Interviewer: What is the target?

Designer: It is a bacterial protein containing an NlpC/P60 domain.

Interviewer: And the site?

Designer: It combines two stretches of the target chain: a helix end and loops near the N-terminus, and a later region of strands and short helical turns. All structures and binding outcomes here are predictions from modeled complexes, not measurements.

Interviewer: The target sequence is: MHPYDMQRAAAVAEARKWIGTPYHSCADVRGAGVDCGMLIVRVFVDTGLIPAFDPRPYTEDWHLHRSEERYLGFVTDRCTEVKRPRSGDIVVFRYGRCYSHGGIVTSSDPLSMVHAFQPAGLVYEEMVAHNAELAKPTRRPRAFSLWREGER

The starting design, a 64-residue minibinder, is: QNYTLADLTPEERELYREFRRAMRAYARAYGVPIPDRNLRRLFVYQYRTSGLSPEEFRRRRLGQ

A model of the two together, with the target as the first chain:
């Protein structure tokens, strides 16, 4: 038994409850609207895996006018980068010079995730390789884990 | 947006109905009800960006 399998399963189960929620920038209401960043926040907060917080005060910082950098920042502050994502981990994708999209990994082989994807207009689950935009090599995906599993 | 079924062939509309059935079954098991507008948008995005024929899409994406 791996020490975090139940927590990983809880994150995945929570993420799947959001499938069907419409995409709306800066929203965080299951069934009504969510964006890619708030989906991740809500899943980890609502499962109790991280303390409650609202990153939207981060979007009001006077010296930060790029929501994409705030998005990656709150992920990297709470997670450790990993080479091979596992279920419950976060994968992020680069657009131009900033990482501005991501999702919650549901399977690692093949890589699948739940994400709020603006071009599709809602939260859904898919194999990353099946998404024409996200499968491009220039997206240079990076994976992050809440769990530090050095011995496992 | 151009996420309507108006420009789809009869075969593609049948594929959409199969996709919709699968997505609604999945949403009933795990998620929230998905409005028809959002199902159409998701289907058109996934189908048109896949580059697959309807038969290939059914086989490779719907598990037929």
């Amino acid at each position: 038994m791996h020490p975090y399998d139940m927590q990983r399963a809880a994150a995945v189960a929570e993420a799947r409850k959001w499938i069907g929620t419409p995409y709306h920038s800066c929203a965080d209401v299951r069934g009504a609207g969510v964006d890619c960043g708030m989906l991740i926040v809500r899943v980890f907060v609502d499962t109790g895996l991280i303390p409650a917080f609202d990153p939207r005060p981060y979007t009001e910082d006077w010296h930060l006018h790029r929501s994409e950098e705030r998005y990656l920042g709150f992920v990297t502050d709470r997670c450790t980068e990993v080479k091979r994502p596992r279920s419950g981990d976060i994968v992020v994708f680069r657009y131009g010079r900033c990482y501005s999209h991501g999702g919650i990994v549901t399977s690692s082989d093949p890589l699948s995730m739940v994400h709020a994807f603006q071009p599709a207009g809602l939260v859904y689950e898919e194999m990353v390789a099946h998404n024409a935009e996200l499968a491009k090599p220039t997206r240079r995906p990076r994976a992050f884990s809440l769990w530090r599993e050095g011995e496992r | 947006q151009n996420y309507t079924l108006a420009d789809l062939t009869p075969e593609e509309r049948e594929l959409y109905r199969e996709f919709r059935r699968a997505m609604r079954a999945y949403a009933r098991a795990y998620g929230v009800p998905i409005p028809d507008r959002n199902l159409r948008r998701l289907f058109v995005y996934q189908y048109r960006t896949s580059g697959l024929s309807p038969e290939e899409f059914r086989r490779r994406r719907l598990g037929q």

Each mutant is compared with the best design so far, which we call the parent. What does Q1M+N38L do to the starting design?

Designer: Predicted affinity increases greatly. The starting design has no reliable placement on the target, while this mutant settles onto the site. In the binder's second helix, Leu38 replaces a polar asparagine and rests against the target's Pro22 and Leu122, nonpolar partners that suit it. Met1, at the binder's tip, makes no lasting contact. Leu38 is therefore the likelier cause, although the edits are not tested separately. Both carry forward into the new parent.

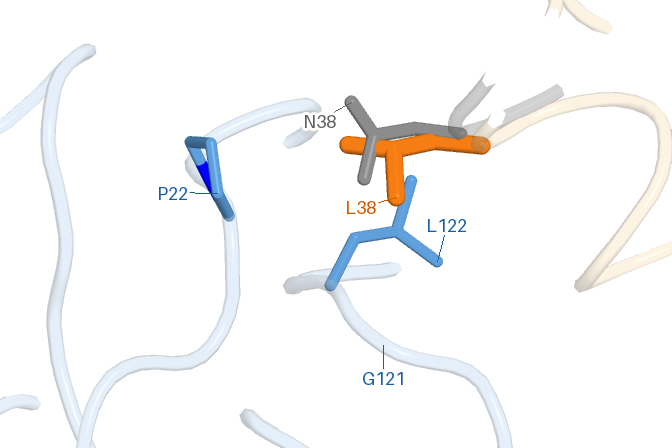
N38L beside target Pro22, Gly121 and Leu122, with the old side chain in gray, the new one in orange and target residues in blue. Here and below, any dashes link polar atoms that lie close in one sampled model; only those that persist from model to model count as bonds in the text.

Interviewer: What about R61S, near the binder's C-terminus?

Designer: It is predicted to be strongly deleterious, so the parent stays. Binder Arg61 lies against the target's His130, and with serine the whole binding arrangement becomes uncertain. Serine gives up both reach and positive charge, but that contact alone does not establish why the effect is so large.

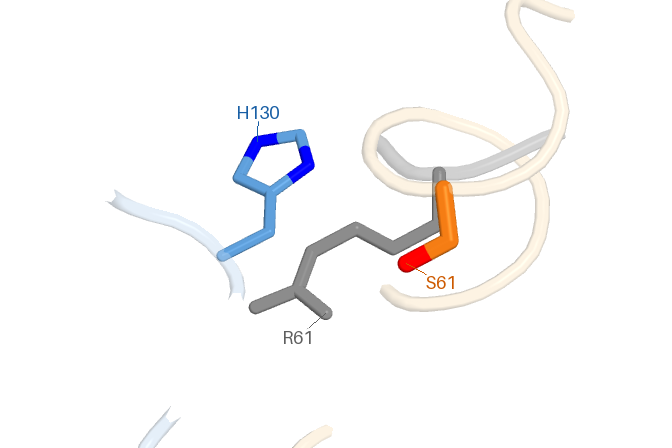
R61S near target His130, with the mutant laid onto the parent's pose.

Interviewer: How does V32M fare, in the loop between the first two helices?

Designer: It is expected to reduce affinity. The binder's Val32 fits against target Gly20 and Gly31, and its backbone hydrogen-bonds to the backbone of target Ile19. Methionine keeps Gly31 and reaches the target's Arg30, but loses Gly20 and the hydrogen bond. The longer side chain probably keeps the two backbones from approaching as closely. Valine stays.

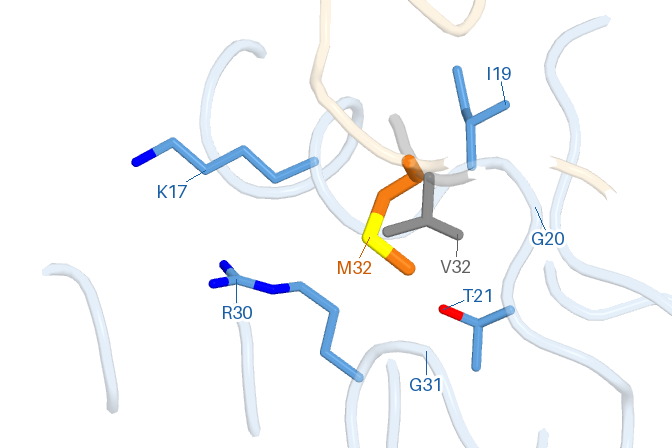
V32M among target residues including Ile19, Gly20, Arg30 and Gly31.

Interviewer: And the pair Y26W+L42I?

Designer: Predicted affinity decreases sharply, and neither edit is kept. In the parent, Tyr26 of the first helix touches target Ile19 and Glu125 and hydrogen-bonds to that glutamate, while binder Leu42 lies on target Leu122 and Tyr124. The mutant has no dependable binding mode. Tryptophan is bulkier and lacks the hydroxyl, and isoleucine branches closer to the backbone, so either could spoil the fit.

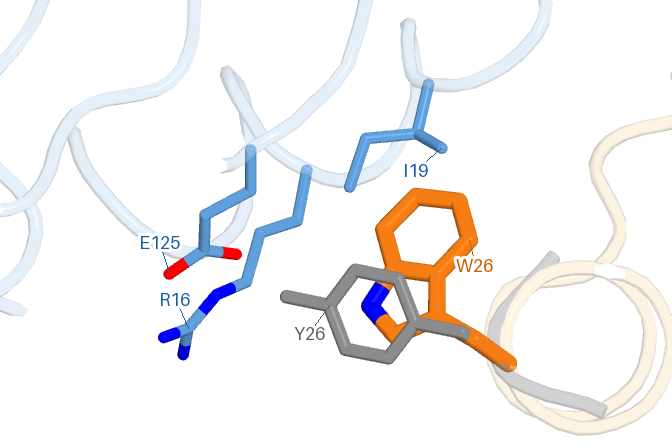
Y26W near target Arg16, Ile19 and Glu125, with the mutant superimposed on the parent's pose.

Interviewer: What happens with Y45F, in the second helix?

Designer: That edit is predicted to be beneficial, and it joins the parent. Binder Tyr45 sits against target Phe117 and Pro119 and hydrogen-bonds to Asn131. Phenylalanine gives up the bond but still touches those same residues. The ring seems to be what matters here. A hydroxyl at an interface has to shed water, and this one's hydrogen bond may not repay that cost.

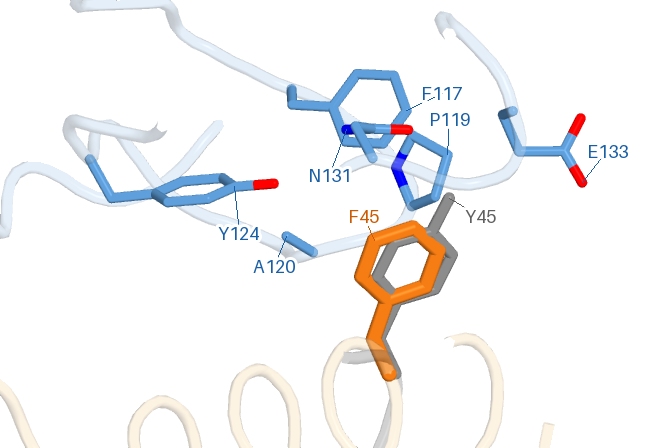
Y45F with target residues including Phe117, Pro119 and Asn131.

Interviewer: What is the prediction for V32A+L38I?

Designer: The pair is predicted to be very harmful, and the parent is unchanged. No convincing complex emerges. Alanine offers less surface to target Gly20 and Gly31 than valine does, and isoleucine reshapes the side chain that meets target Pro22 and Leu122. Staying nonpolar is apparently not enough, though I cannot say which edit costs more.

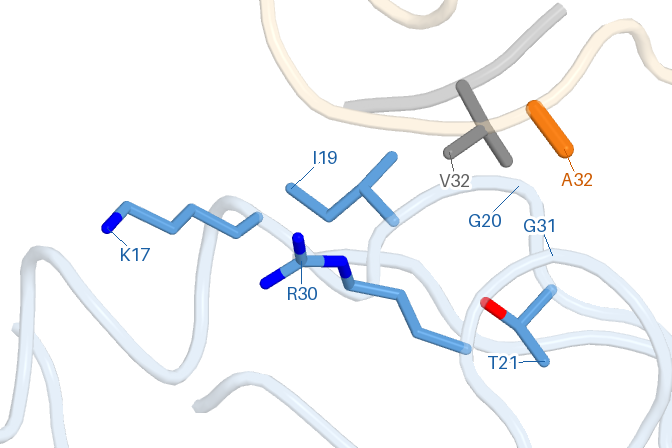
V32A with target residues including Ile19, Gly20 and Gly31.

Interviewer: And T49V, further along the second helix?

Designer: It is expected to reduce affinity greatly, so threonine stays. Binder Thr49 only grazes target Ala132, yet swapping its hydroxyl for a methyl group leaves the binder without a clear placement. The contacts do not explain this result.

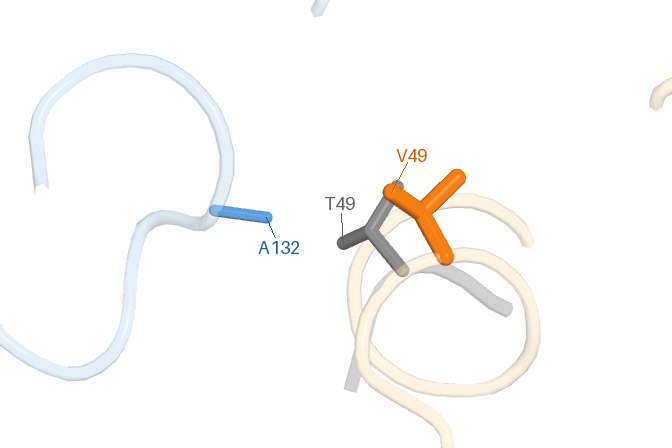
T49V near target Ala132, with the mutant overlaid on the parent's pose.

Interviewer: What does Y30Q do in the first helix?

Designer: Predicted affinity decreases steeply, and the edit is dropped. Binder Tyr30 leans on the target's Arg16, whereas the glutamine mutant cannot be placed with confidence. An aromatic ring gives arginine a broad, electron-rich surface to lie against, which a flexible amide probably cannot replace.

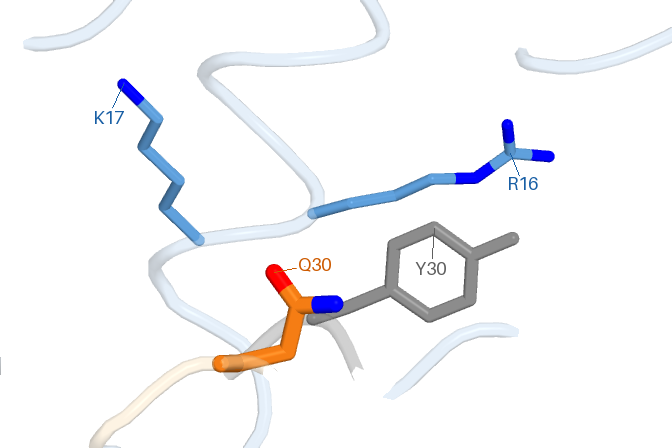
Y30Q beside target Arg16 and Lys17.

Interviewer: How about L38R?

Designer: It is predicted to be severely deleterious, and leucine remains. The parent's contact with target Pro22 and Leu122 gives way to an uncertain complex. A long, charged side chain is presumably a poor match for that nonpolar patch, which also fits the showing of polar asparagine in the starting design.

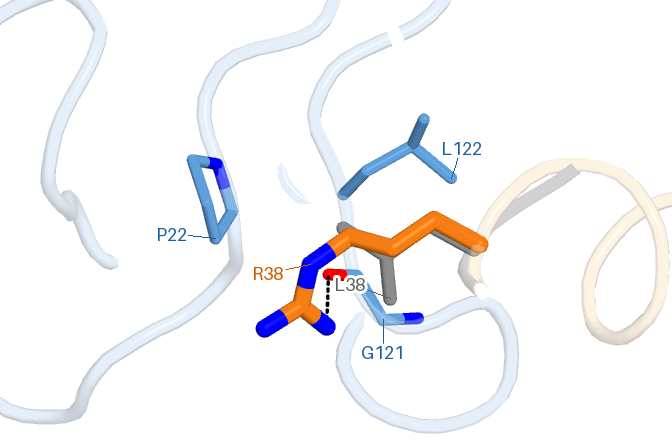
L38R beside target Pro22, Gly121 and Leu122.

Interviewer: What comes of L42F?

Designer: This mutant is expected to reduce affinity, so Leu42 stays. Phenylalanine retains leucine's contacts with target Leu122 and Tyr124 and adds Ala120, which binder Phe45 now touches too. However, binder Arg41 loses its hydrogen bond to the backbone of target Pro119, along with its contacts with Ala120 and Gly121. The larger ring appears to gain surface by displacing a more valuable neighbor.

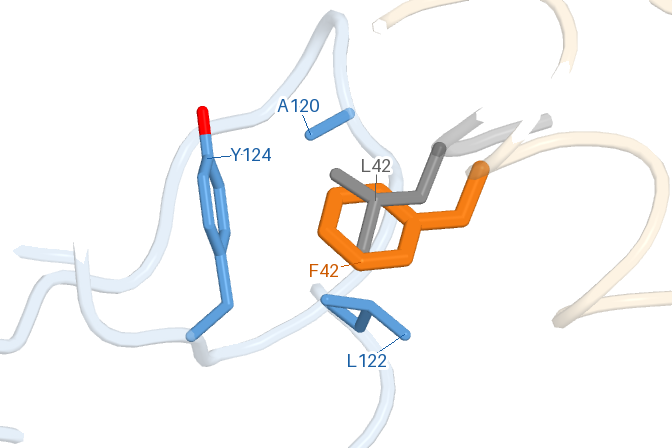
L42F with target Ala120, Leu122 and Tyr124.

Interviewer: And Y26F?

Designer: That is predicted to be highly harmful, and it is not kept. The ring that meets target Ile19 remains, but the hydroxyl available to bond with target Glu125 is gone, and the binding mode is no longer well defined. This suggests the hydrogen bond matters. The same substitution is favored at binder position 45, perhaps because the partner there is a neutral asparagine, while here it is a charged glutamate.

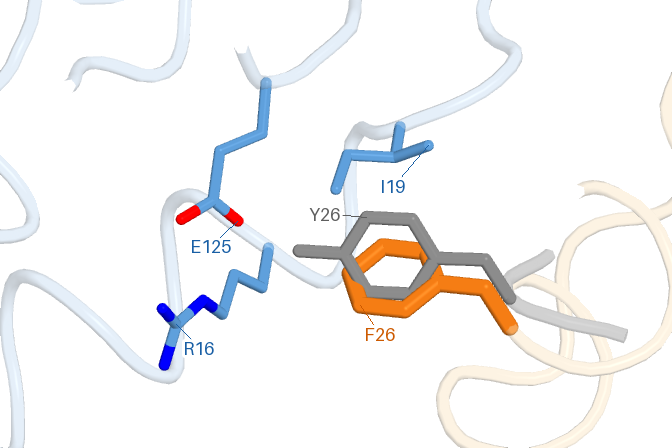
Y26F with target Arg16, Ile19 and Glu125.

Interviewer: What about Q46K, in the second helix?

Designer: It is expected to enhance affinity, and this mutant becomes the parent. Glutamine only brushes target Tyr124 and Glu126, whereas lysine forms a salt bridge with Glu126. Pairing those opposite charges is the likely source of the gain. Meanwhile, binder Arg61 loses its contact with target His130, so that contact seems dispensable and is unlikely to account fully for the R61S result.

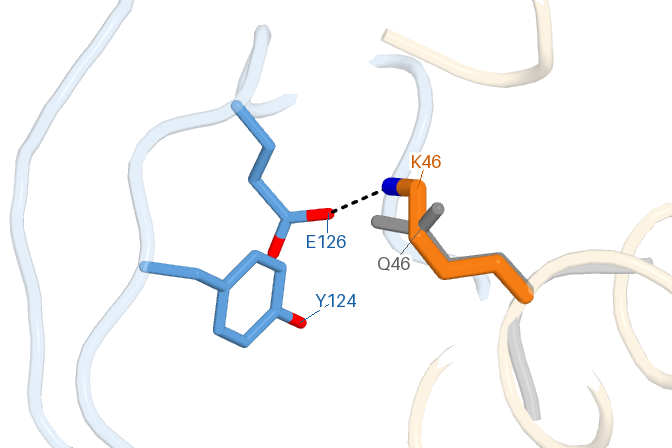
Q46K beside target Tyr124 and Glu126.

Interviewer: What if that position changes again, with K46L?

Designer: Predicted affinity decreases by a wide margin, so lysine stays. Leucine settles against target Tyr124 but cannot form the salt bridge. Elsewhere, binder Leu38 loses target Leu122, and binder Arg41 loses its bond to the backbone of target Pro119. The binder's Arg61 now pairs with Glu126 and returns to His130, but this does not compensate. The interface seems to shift at the expense of its central contacts.

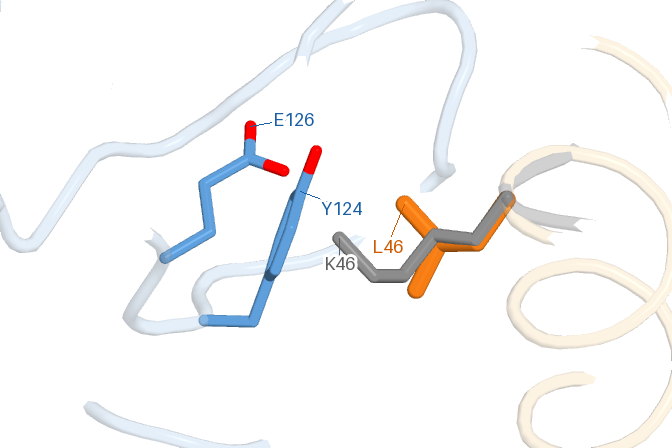
K46L beside target Tyr124 and Glu126.

Interviewer: How does P33R do, in the loop after the first helix?

Designer: It is predicted to be neutral. Proline skims target Gly20, and arginine makes only glancing contact with Ile19 and Gly20. Around it, binder Val32 loses its backbone hydrogen bond and its glycine contacts, but now touches target Lys17 and Ile19, and binder Ile34 also reaches Ile19. The gains and losses may roughly cancel. The parent keeps proline.

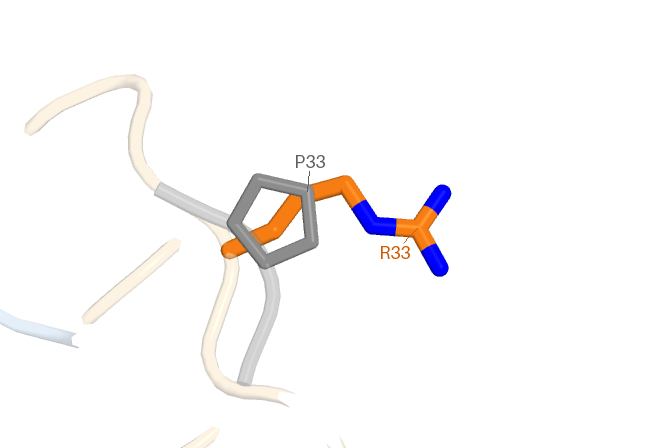
P33R, with no target residue close enough to be drawn.

Interviewer: And R41Q+K46H?

Designer: Together they are expected to reduce affinity drastically, and both are discarded. In the parent, Arg41 hydrogen-bonds to the backbone of target Gln118 and Pro119 and lies along Ala120 and Gly121, while Lys46 pairs with target Glu126. The mutant finds no reliable position. Glutamine is shorter and uncharged, and histidine is mostly neutral at physiological pH, so both polar anchors are probably weakened. Their separate costs are unknown.

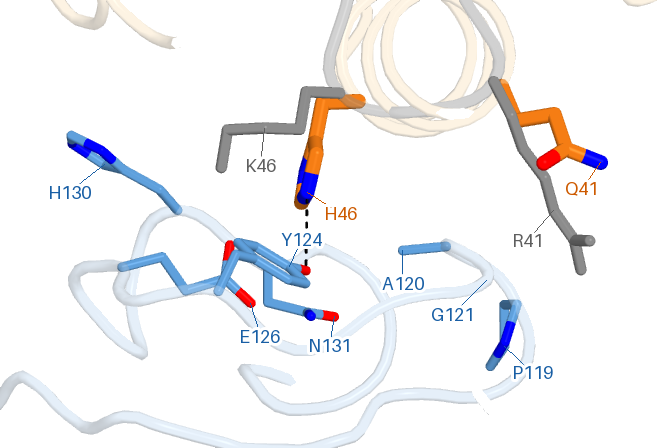
R41Q+K46H with target residues including Pro119, Ala120, Gly121 and Glu126.

Interviewer: What does I34S+L38N give?

Designer: It is predicted to be strongly deleterious, leaving the parent as it is. Binder Ile34 normally meets target Gly20 and Leu122, and binder Leu38 covers that same leucine along with Pro22. With small polar residues at both positions, the complex becomes ill defined. Loss of this shared nonpolar cover is a plausible cause, though the pair does not isolate either edit.

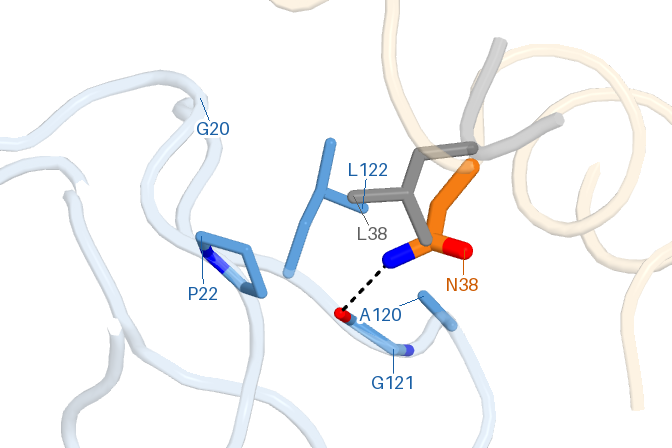
L38N among target residues including Gly20, Pro22 and Leu122.

Interviewer: What about E55A, in the third helix?

Designer: It is predicted to be harmless, with no real gain either. Neither glutamate nor alanine makes a sustained contact with the target, which fits the lack of change. The parent retains Glu55.

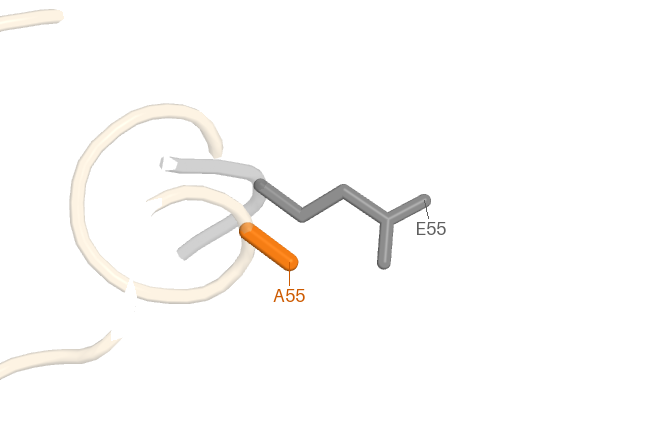
E55A, with no target residue near enough to be shown.

Interviewer: Which design comes out best overall?

Designer: It is the one carrying Q1M+N38L+Y45F+Q46K. Its predicted affinity is far higher than that of the starting design, and its interface is modeled with confidence.

Its sequence is: MNYTLADLTPEERELYREFRRAMRAYARAYGVPIPDRLLRRLFVFKYRTSGLSPEEFRRRRLGQ

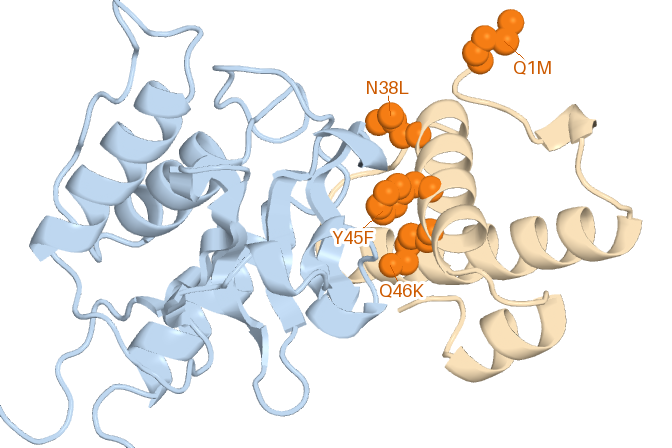
The whole final complex, with the target in pale blue, the binder in pale orange and the side chains that differ from the start as orange spheres.

Interviewer: So what does this target want from a binder?

Designer: The predictions favor a closely fitted nonpolar center. Binder Ile34, Leu38 and Leu42 gather around target Leu122, with Leu38 also covering Pro22 and Leu42 covering Tyr124. A plain aromatic ring at binder position 45 suits target Phe117 and Pro119. Valine at position 32 fits the target's glycines while allowing a backbone hydrogen bond to Ile19.

Around that center, they favor specific polar and aromatic pairings: binder Tyr26 with its hydroxyl for target Glu125, Tyr30 against target Arg16, Arg41 for the backbone of target Gln118 and Pro119, and Lys46 opposite target Glu126. Binder Arg60 also rests on target His130, though no mutant tests it.

They argue against polar or charged residues at binder position 38, extra bulk at 32 or 42, and removing the hydroxyl at 26, the ring at 30 or the charge at 46. They also favor keeping the binder's Thr49 and Arg61, even though the contacts do not show why.